# A minibinder for a Mammaliicoccus GntR family regulator

The target is a GntR family transcriptional regulator from Mammaliicoccus, possibly a single domain of it: MTQTVKKYSDQVAVQGKTAEIKVIDLQVVPADDILCKHLSVSKNAPIQKIERIRQANSNITQYEVSYIPWETAPAITQKEAEDSLYRTLKEKYNQPIMRTVEKIEITFADDSIAKLLNYEVNHPCFYIETTTYGQNEKEIEYSISYFRGDITDFVIERNYINKGDV

The starting design is an 80-residue minibinder: SLPYALVEAEVPYKGDIINIYVYRPDRDGLAEAERLVKESDLLAYLLDIDGYLVVIEVVKESYLPVGEKAAKILVERIDK

The two are predicted to dock like this:
């Protein structure tokens, strides 16, 4: 038996353009107990809180809040976060992303999330909680994301491998 | 320490958990992905999503589409 690697054929990329990121808020907040736990920082350490939305084909598809310790990457700018947060971390701050740990829940948009996503209340969303690790397992970002559950238009050709199938 | 997946994710779904792992498409990533598929006690699927190697573990095949959609989102976020 042989295994086959499935490839996505992503028709969204053919129909659309590169997703656009907009920063809707950027501030520094003191680390609370939750951020201390996820980022391994001291209480009240300065944390950059970056709120971004992502649009594809004129639709808002994602809302994300990223928490990055000031000490790790001081003074991230709006333009940098709109261009590429992870590339900025790697190239400007020498903080390459090595791996992430994600917790994903299927949930439903409440009033505030529906407004942020230009979406209907009680429609499905992916809620994603992320801890991002750099070198030596250092926590460099904690983030919370909401994705609209209804915006994906793509074609997948599948070759499934189930222990020895072709 | 041992090489880990680029992304490790859990998706609680209908009282079960869908597991997702994303690996670089290199020698070490392929070896780890193949080992996981071989050793898994669950239904395990190896996929290529946007050039990344992705393993999805489900208790039922009918859960795989949810895992695939979550995996696509995870891969797109690698470059966020």
């Amino acid at each position: 038996m042989t295994q086959t690697v499935k490839k996505y054929s992503d028709q969204v990329a053919v129909q659309g353009k590169t997703a656009e990121i907009k920063v809707i808020d950027l501030q520094v907040v003191p680390a609370d107990d939750i951020l201390c736990k996820h980022l391994s920082v001291s209480k009240n350490a300065p944390i950059q809180k970056i709120e971004r939305i992502r649009q594809a084909n004129s639709n808002i598809t994602q809302y994300e809040v990223s928490y990055i310790p000031w000490e790790t990457a001081p003074a991230i700018t709006q333009k940098e976060a709109e261009d590429s947060l992870y590339r900025t971390l790697k190239e400007k701050y020498n903080q390459p992303i090595m791996r992430t740990v994600e917790k994903i829940e299927i949930t439903f948009a409440d009033d505030s999330i529906a407004k942020l996503l230009n979406y209907e209340v009680n429609h499905p969303c992916f809620y994603i909680e992320t801890t991002t690790y750099g070198q030596n397992e250092k926590e460099i970002e904690y983030s919370i994301s909401y994705f609209r559950g209804d915006i994906t238009d793509f074609v997948i050709e599948r070759n499934y491998i189930n222990k020895g199938d072709v | 320490s041992l090489p880990y997946a680029l992304v490790e994710a859990e998706v609680p779904y209908k009282g079960d958990i869908i597991n997702i792992y994303v690996y670089r498409p290199d020698r070490d990533g392929l070896a780890e992905a193949e080992r996981l598929v071989k050793e898994s006690d669950l239904l395990a699927y190896l996929l290529d999503i946007d050039g990344y190697l992705v393993v999805i573990e489900v208790v039922k095949e009918s859960y795989l589409p949810v895992g695939e959609k979550a995996a696509k989102i995870l891969v797109e976020r690698i470059d966020k």

All structures and outcomes described here are model predictions, and none comes from an experiment.

The site centers on a β-sheet of the target. The binder's first strand runs along its edge, making backbone hydrogen bonds with target Thr100, Glu102 and Ile104. The binder's second helix lies across the sheet face, over target Phe126, Ile128 and Phe147, and leads to the terminal Lys80, which sits near target Glu64, Tyr86 and Glu141. The binder's third strand meets the target's N-terminal segment, from Val5 to Tyr8.

Each variant is built on the template, meaning the best design so far, and is compared with it. Substitutions always refer to the binder.

## The second helix and the third strand

The change is G67A, and its predicted effect is a tighter hold on the target. Position 67, in the second helix, makes no steady target contact as either glycine or alanine. Elsewhere, binder Glu8 loses its salt bridge with target Arg99, and binder Ile49 stops packing against target Tyr8. The contacts do not explain the gain, but alanine favors helix more than glycine does and may steady this segment. G67A enters the template.

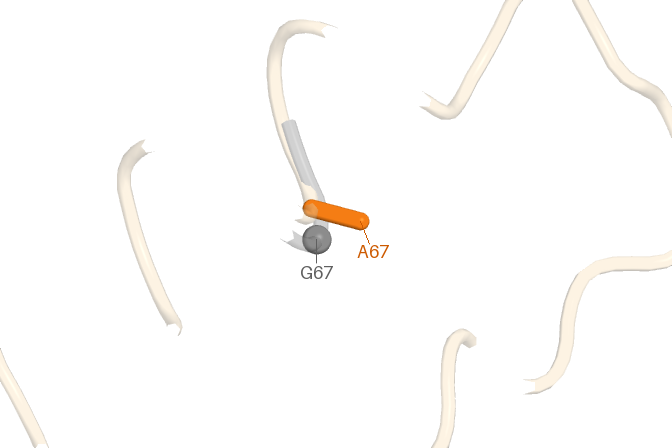
G67A is shown with the old residue in gray and the new in orange; target residues are blue in these close-ups, though none is near enough to be drawn here. Each close-up shows one of several predicted models, with close polar atoms joined by dashes; a bond that most other predictions lack is treated as absent in the text.

With L46I, in the third strand, modelled binding holds steady. Leucine packs against target Val5, whereas the isoleucine variant has a backbone hydrogen bond to target Thr4. One contact with the N-terminal segment seems to be worth about as much as the other. The template keeps Leu46.

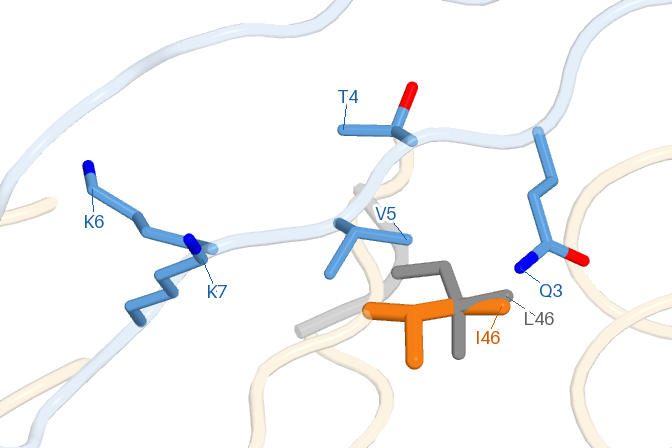
L46I is shown with target residues Gln3 through Lys7.

In simulations of the complex, the E68M variant is predicted to bind less favorably than the template. Glu68, in the second helix, forms a salt bridge with target Arg158. Methionine gives that up and packs against target Tyr8 and Ile156, while binder Glu8 regains its bridge to Arg99. The charge pair at position 68 is apparently worth more than these replacements, and Glu68 stays.

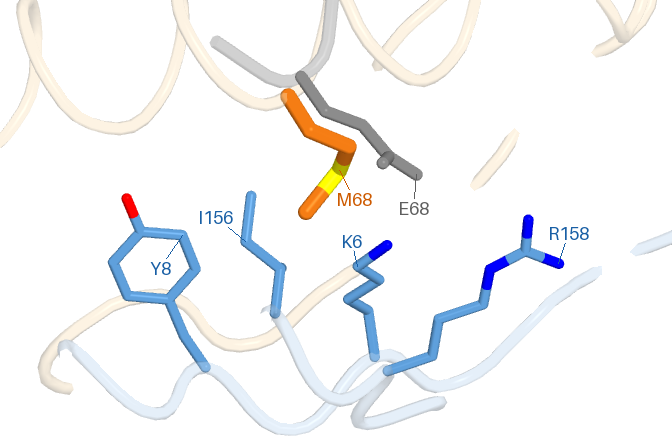
E68M is shown with target Lys6, Tyr8, Ile156 and Arg158.

According to the prediction, the D41E variant binds no differently from the template. Asp41, in the loop before the third strand, has no steady target contact, and the longer glutamate only grazes target Lys163. The charges are complementary, but so light a contact probably adds little. The template is unchanged.

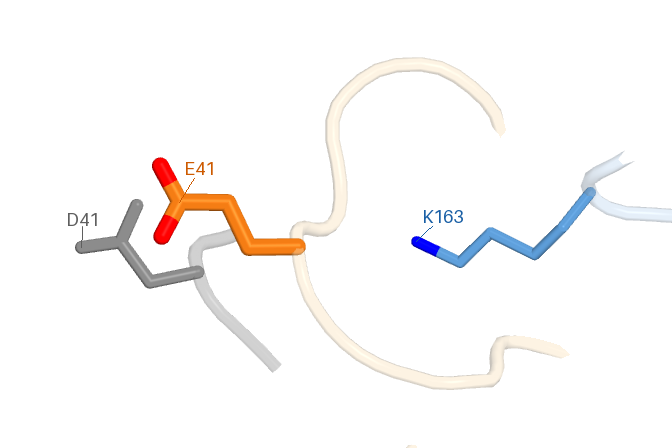
D41E is shown beside target Lys163.

E68Q with L74I, both in the second helix, appears in the model to impair binding. Glutamine resembles glutamate in shape but has no charge, and it loses the Arg158 salt bridge without finding another steady partner. Leu74 packs against target Glu102 and Ile104, while isoleucine keeps only Ile104. The result agrees with E68M, although either substitution could contribute. Neither is kept.

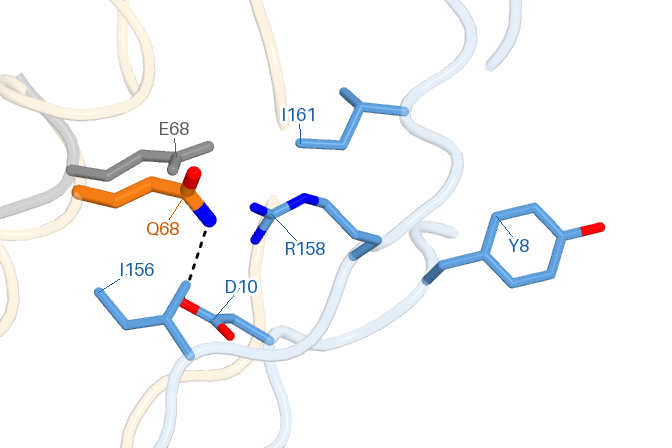
E68Q is shown with target Tyr8, Asp10, Ile156, Arg158 and Ile161.

## The rim of the site and the strand edge

The next change pairs L42Q with I78L, and the computed hold on the target is tighter. Loop residue Leu42 has no steady target contact, and glutamine there brushes target Met1 and Gln3. Position 78, late in the second helix, only skims target Tyr86 before and after. Binder Pro12 also stops packing against target Glu105. These small shifts do not account for the gain. A polar residue may suit the loop, or leucine may suit the helix better than β-branched isoleucine, but the variant cannot separate the two. Both join the template.

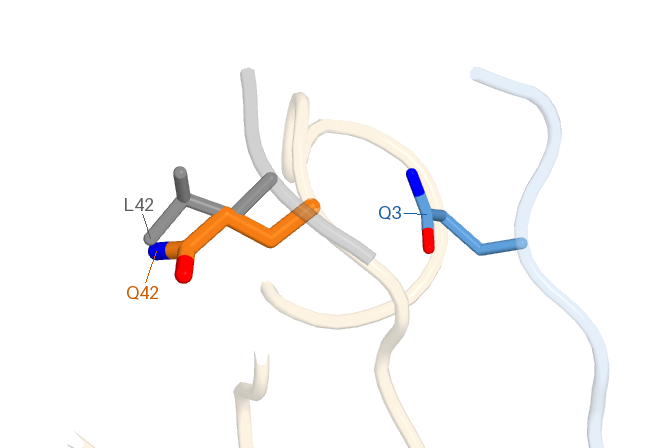
L42Q is shown beside target Gln3.

With V7K, in the first strand, binding stays level in the model. Valine packs against target Glu102, and lysine instead forms a salt bridge with it and a hydrogen bond with target Thr100. However, binder Arg77 loses its own bridge to Glu102, binder Lys80 loses its backbone hydrogen bond to target Ser84, and binder Leu47 comes off target Tyr160. The lysine may largely be taking over a partner that was already engaged. Val7 stays.

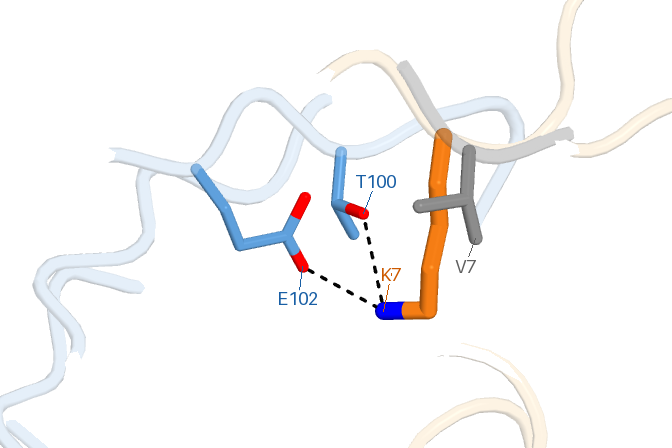
V7K is shown with target Thr100 and Glu102.

The variant with D41L and E76Y is computed to bind far less favorably than the template. Beforehand, loop residue Asp41 lightly touches target Met1 and Gln3, and Glu76 in the second helix lightly touches target Arg54, Phe147 and Phe154. The variant cannot be placed on the target with confidence, so there are no new contacts to read. Each substitution replaces an acid with a more hydrophobic group, and tyrosine might crowd the sheet face, but the cause is unresolved. Both are dropped.

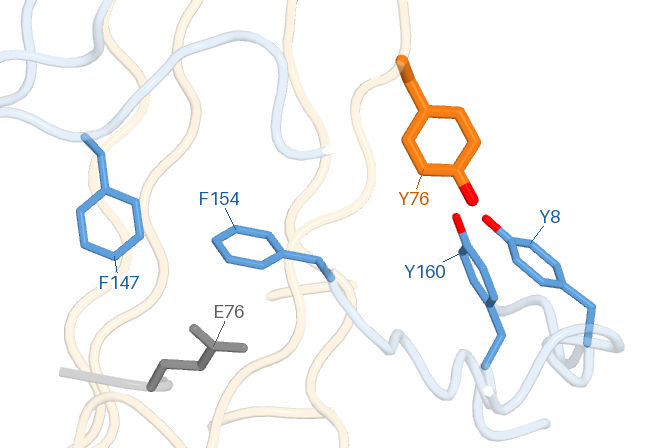
E76Y is shown with the variant laid onto the template's pose, near target Tyr8, Phe147, Phe154 and Tyr160.

The Q42Y variant is predicted to bind much as the template does. Tyrosine gives up the faint loop contacts with target Met1 and Gln3 and makes no steady ones of its own. Binder Glu68 also loses a hydrogen bond to target Tyr8. Glutamine's contacts thus look dispensable, though with nothing gained the template retains Gln42.

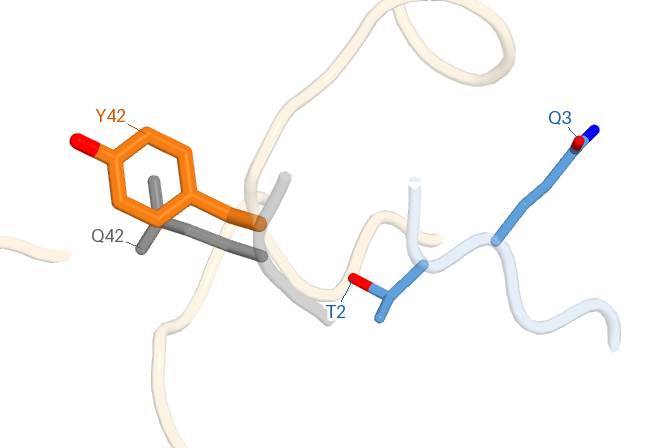
Q42Y is shown with target Thr2 and Gln3.

L46V appears to have no effect on modelled binding. In the current template Leu46 packs against target Ile161. The shorter valine only grazes that residue, along with target Lys6, Lys7 and Asn159, and binder Leu47 loses its packing with Tyr160. Together with L46I, this suggests that the exact shape of this aliphatic side chain matters little. Leu46 remains.

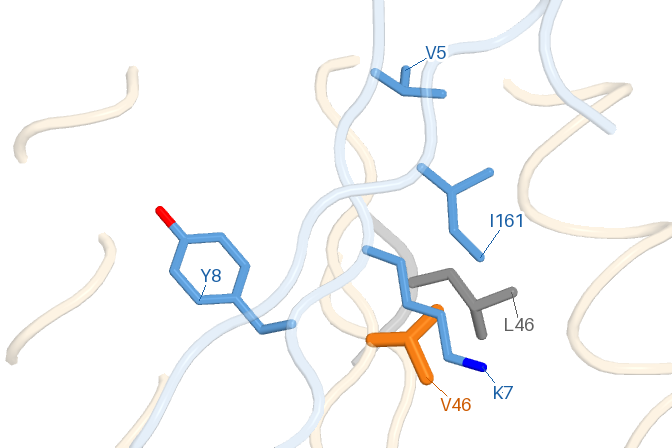
L46V is shown with target Val5, Lys7, Tyr8 and Ile161.

## The sheet face and the binder's C-terminus

The change is L74R, and the predicted hold is far looser. Leu74 rests against target Glu102 and Ile104, where the binder's helix meets the paired strands. Arginine might seem a natural partner for Glu102, yet the variant yields no reliable complex. A long, charged side chain probably cannot fit a space that leucine fills by nonpolar packing. The substitution is discarded.

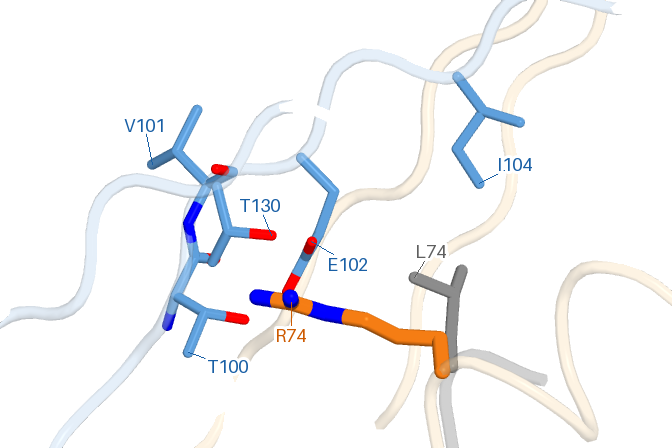
L74R is shown with the variant laid onto the template's pose, near target Thr100, Val101, Glu102, Ile104 and Thr130.

With K80R, at the binder's C-terminus, binding drops in the model. Both residues pack against target Glu64 and Tyr86, form salt bridges with Glu64 and Glu141, and make backbone hydrogen bonds with Leu85 and Tyr86. Arginine adds a hydrogen bond to Tyr86 and no longer sits close to the like charge of target Arg52. It loses the hydrogen bond to target Ser143 and the backbone bond to Ser84, and binder Glu68 loses its bond to Tyr8. Lysine's compact ammonium group probably fits this polar pocket better than a broad guanidinium does. Lys80 stays.

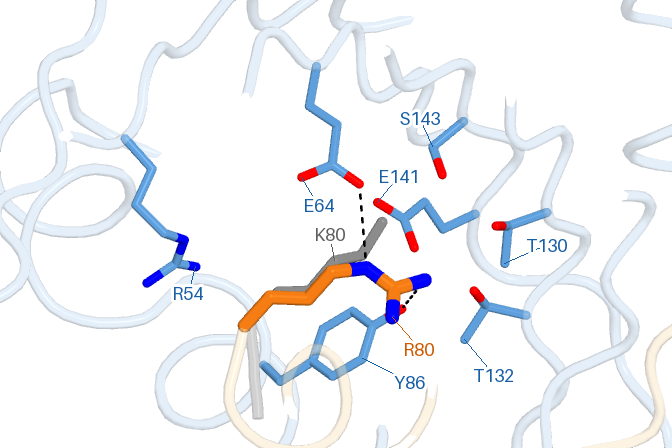
K80R is shown with target Arg54, Glu64, Tyr86, Thr130, Thr132, Glu141 and Ser143.

In simulations, the variant with L74G and D79K, both in the second helix, is predicted to bind less favorably than the template. Glycine loses the packing against target Ile104 and hardly reaches Glu102. Asp79 lightly touches target Arg54 and Ser84, while lysine stays near only Arg54, now a like charge.

Along the first strand, binder Leu6 gains a backbone hydrogen bond to target Thr100, and Ala9 and Pro12 gain packing with target Ile104 and Glu105, respectively. Binder Leu46 and Glu68 lose their respective contacts with Ile161 and Tyr8. A cavity at position 74 is a plausible cause, but D79K may share in the decline. Neither is carried forward.

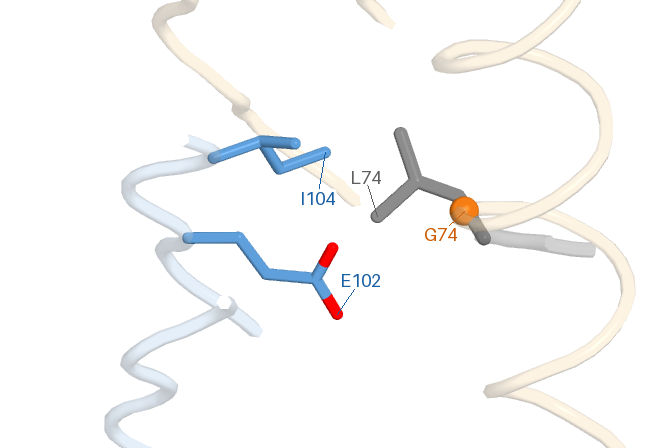
L74G is shown with target Glu102 and Ile104.

## The binder's loop and first helix

According to the prediction, Q42L with L43I binds no differently from the template. Restoring leucine at position 42 removes the light contacts with target Met1 and Gln3. Position 43, at the start of the third strand, has no steady target contact with either side chain. This hints that the earlier paired gain owes more to I78L than to L42Q, although L43I prevents a clean comparison. The template is unchanged.

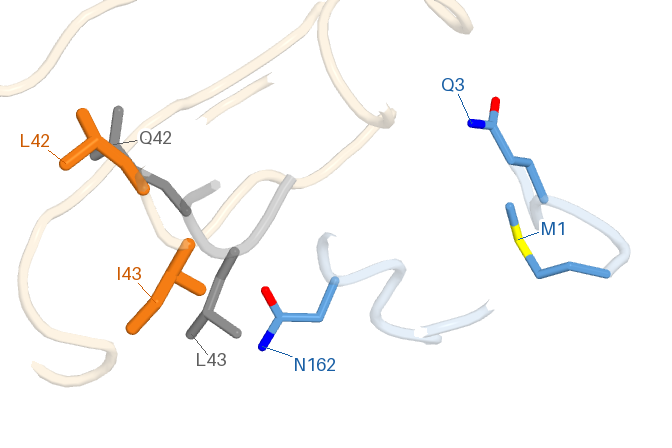
Q42L and L43I are shown with target Met1, Gln3 and Asn162.

L30M, in the first helix, appears to leave computed binding where it is. Leucine packs against Val166, the last residue of the target chain, and methionine makes no steady contact. Chain ends are often mobile, which may be why this contact counts for little. Leu30 is retained.

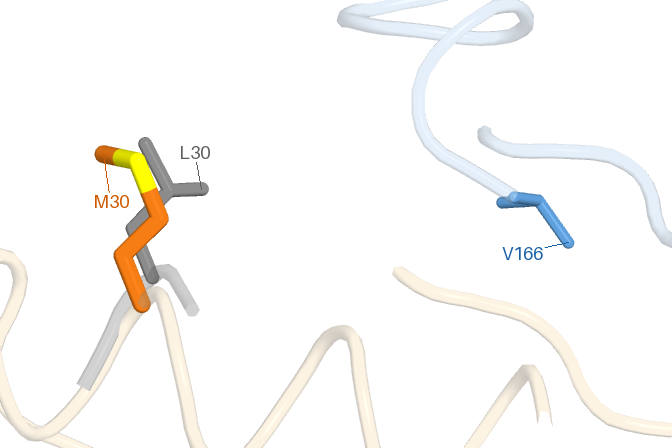
L30M is shown beside target Val166.

## The paired strands and the helix beside them

The change is A9R, and the modelled hold is far looser. Ala9 packs against target Glu102 and lies between binder Glu8 and Glu10, whose backbones pair with the target's edge strand. With arginine, the model finds no dependable binding arrangement. The likely problem is bulk in a position where the two strands must lie close together. Ala9 stays.

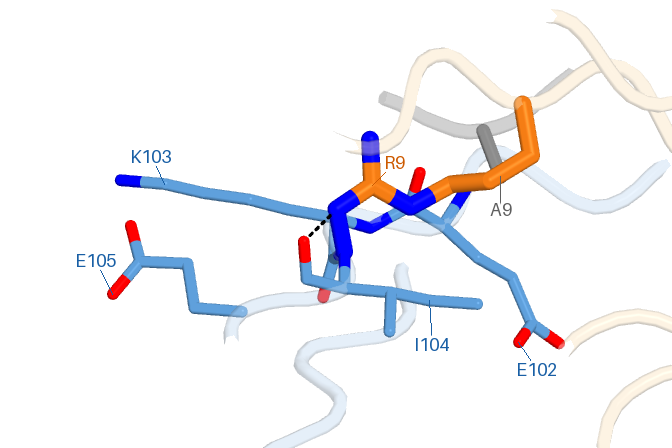
A9R is shown with target Glu102, Lys103, Ile104 and Glu105.

With L74W, predicted binding falls sharply. Leucine's packing against target Glu102 and Ile104 gives way to a complex too uncertain to interpret. Tryptophan is hydrophobic and uncharged, so its resemblance in outcome to arginine points to limited room. The declines in the isoleucine and glycine variants are also consistent with a close fit for leucine, though each carries a second substitution. Leu74 stays.

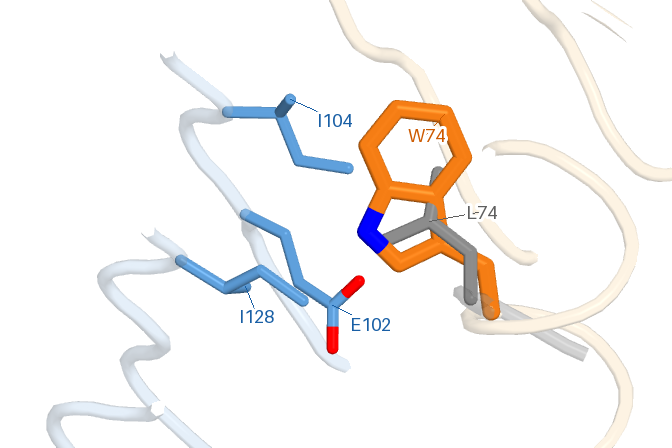
L74W is shown with target Glu102, Ile104 and Ile128.

In simulations, the P12K variant is predicted to bind more favorably than the template. Pro12, in the first strand, only brushes target Ile104, whereas Lys12 forms a backbone hydrogen bond with it. Proline has no amide hydrogen to donate, so replacing it probably lets the strand pairing extend. That would make the benefit a backbone effect, and no salt bridge from the lysine is seen. Binder Val66 also gains packing against target Phe126, while Leu46 loses its contact with Ile161 and Glu68 its hydrogen bond to Tyr8. P12K enters the template.

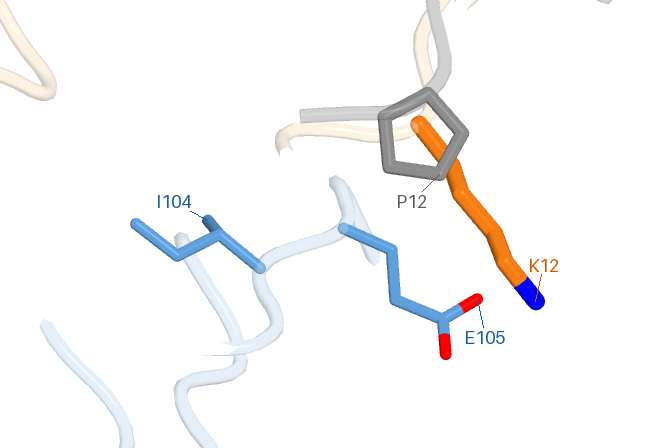
P12K is shown with target Ile104 and Glu105.

## What the target asks of a binder

The best design overall carries P12K, L42Q, G67A and I78L: SLPYALVEAEVKYKGDIINIYVYRPDRDGLAEAERLVKESDQLAYLLDIDGYLVVIEVVKESYLPVAEKAAKILVERLDK

It is predicted to bind far better than the starting design, and its interface is modelled with confidence.

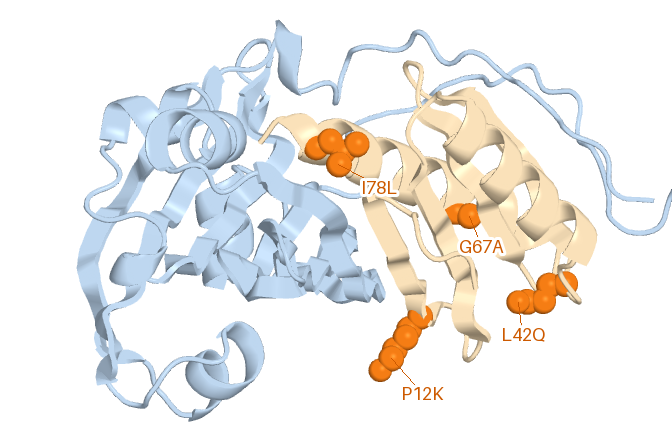
The whole final complex is shown with the target in pale blue, the binder in pale orange and the side chains that differ from the start as orange spheres.

The predictions favor a binder strand that pairs with target Thr100, Glu102 and Ile104 through the backbones of positions 6, 8, 10 and 12. That strand does best with a small side chain at position 9 and a residue able to donate a backbone hydrogen bond at position 12. Binder Val11 and Tyr13 add packing against target Ile104 and Ile106.

Across the sheet face, the predictions favor a helix of helix-forming residues, with alanine at position 67 and leucine at 74, the latter against target Glu102 and Ile104. Binder Val66, Lys69, Ala70 and Ile73 cover target Phe126, though their roles are untested by substitution. Among the charged positions, the preference is for glutamate at 68 opposite target Arg158, and lysine at 80 among target Glu64, Glu141 and Ser143. Binder Arg77, also untested, forms salt bridges with target Glu64 and Glu102.

The predictions argue against bulky side chains at positions 9 and 74, proline at 12, a neutral residue at 68, arginine at 80, and the combination of D41L with E76Y. Positions 30, 42, 43 and 46 tolerate the substitutions tried and seem to offer little to gain.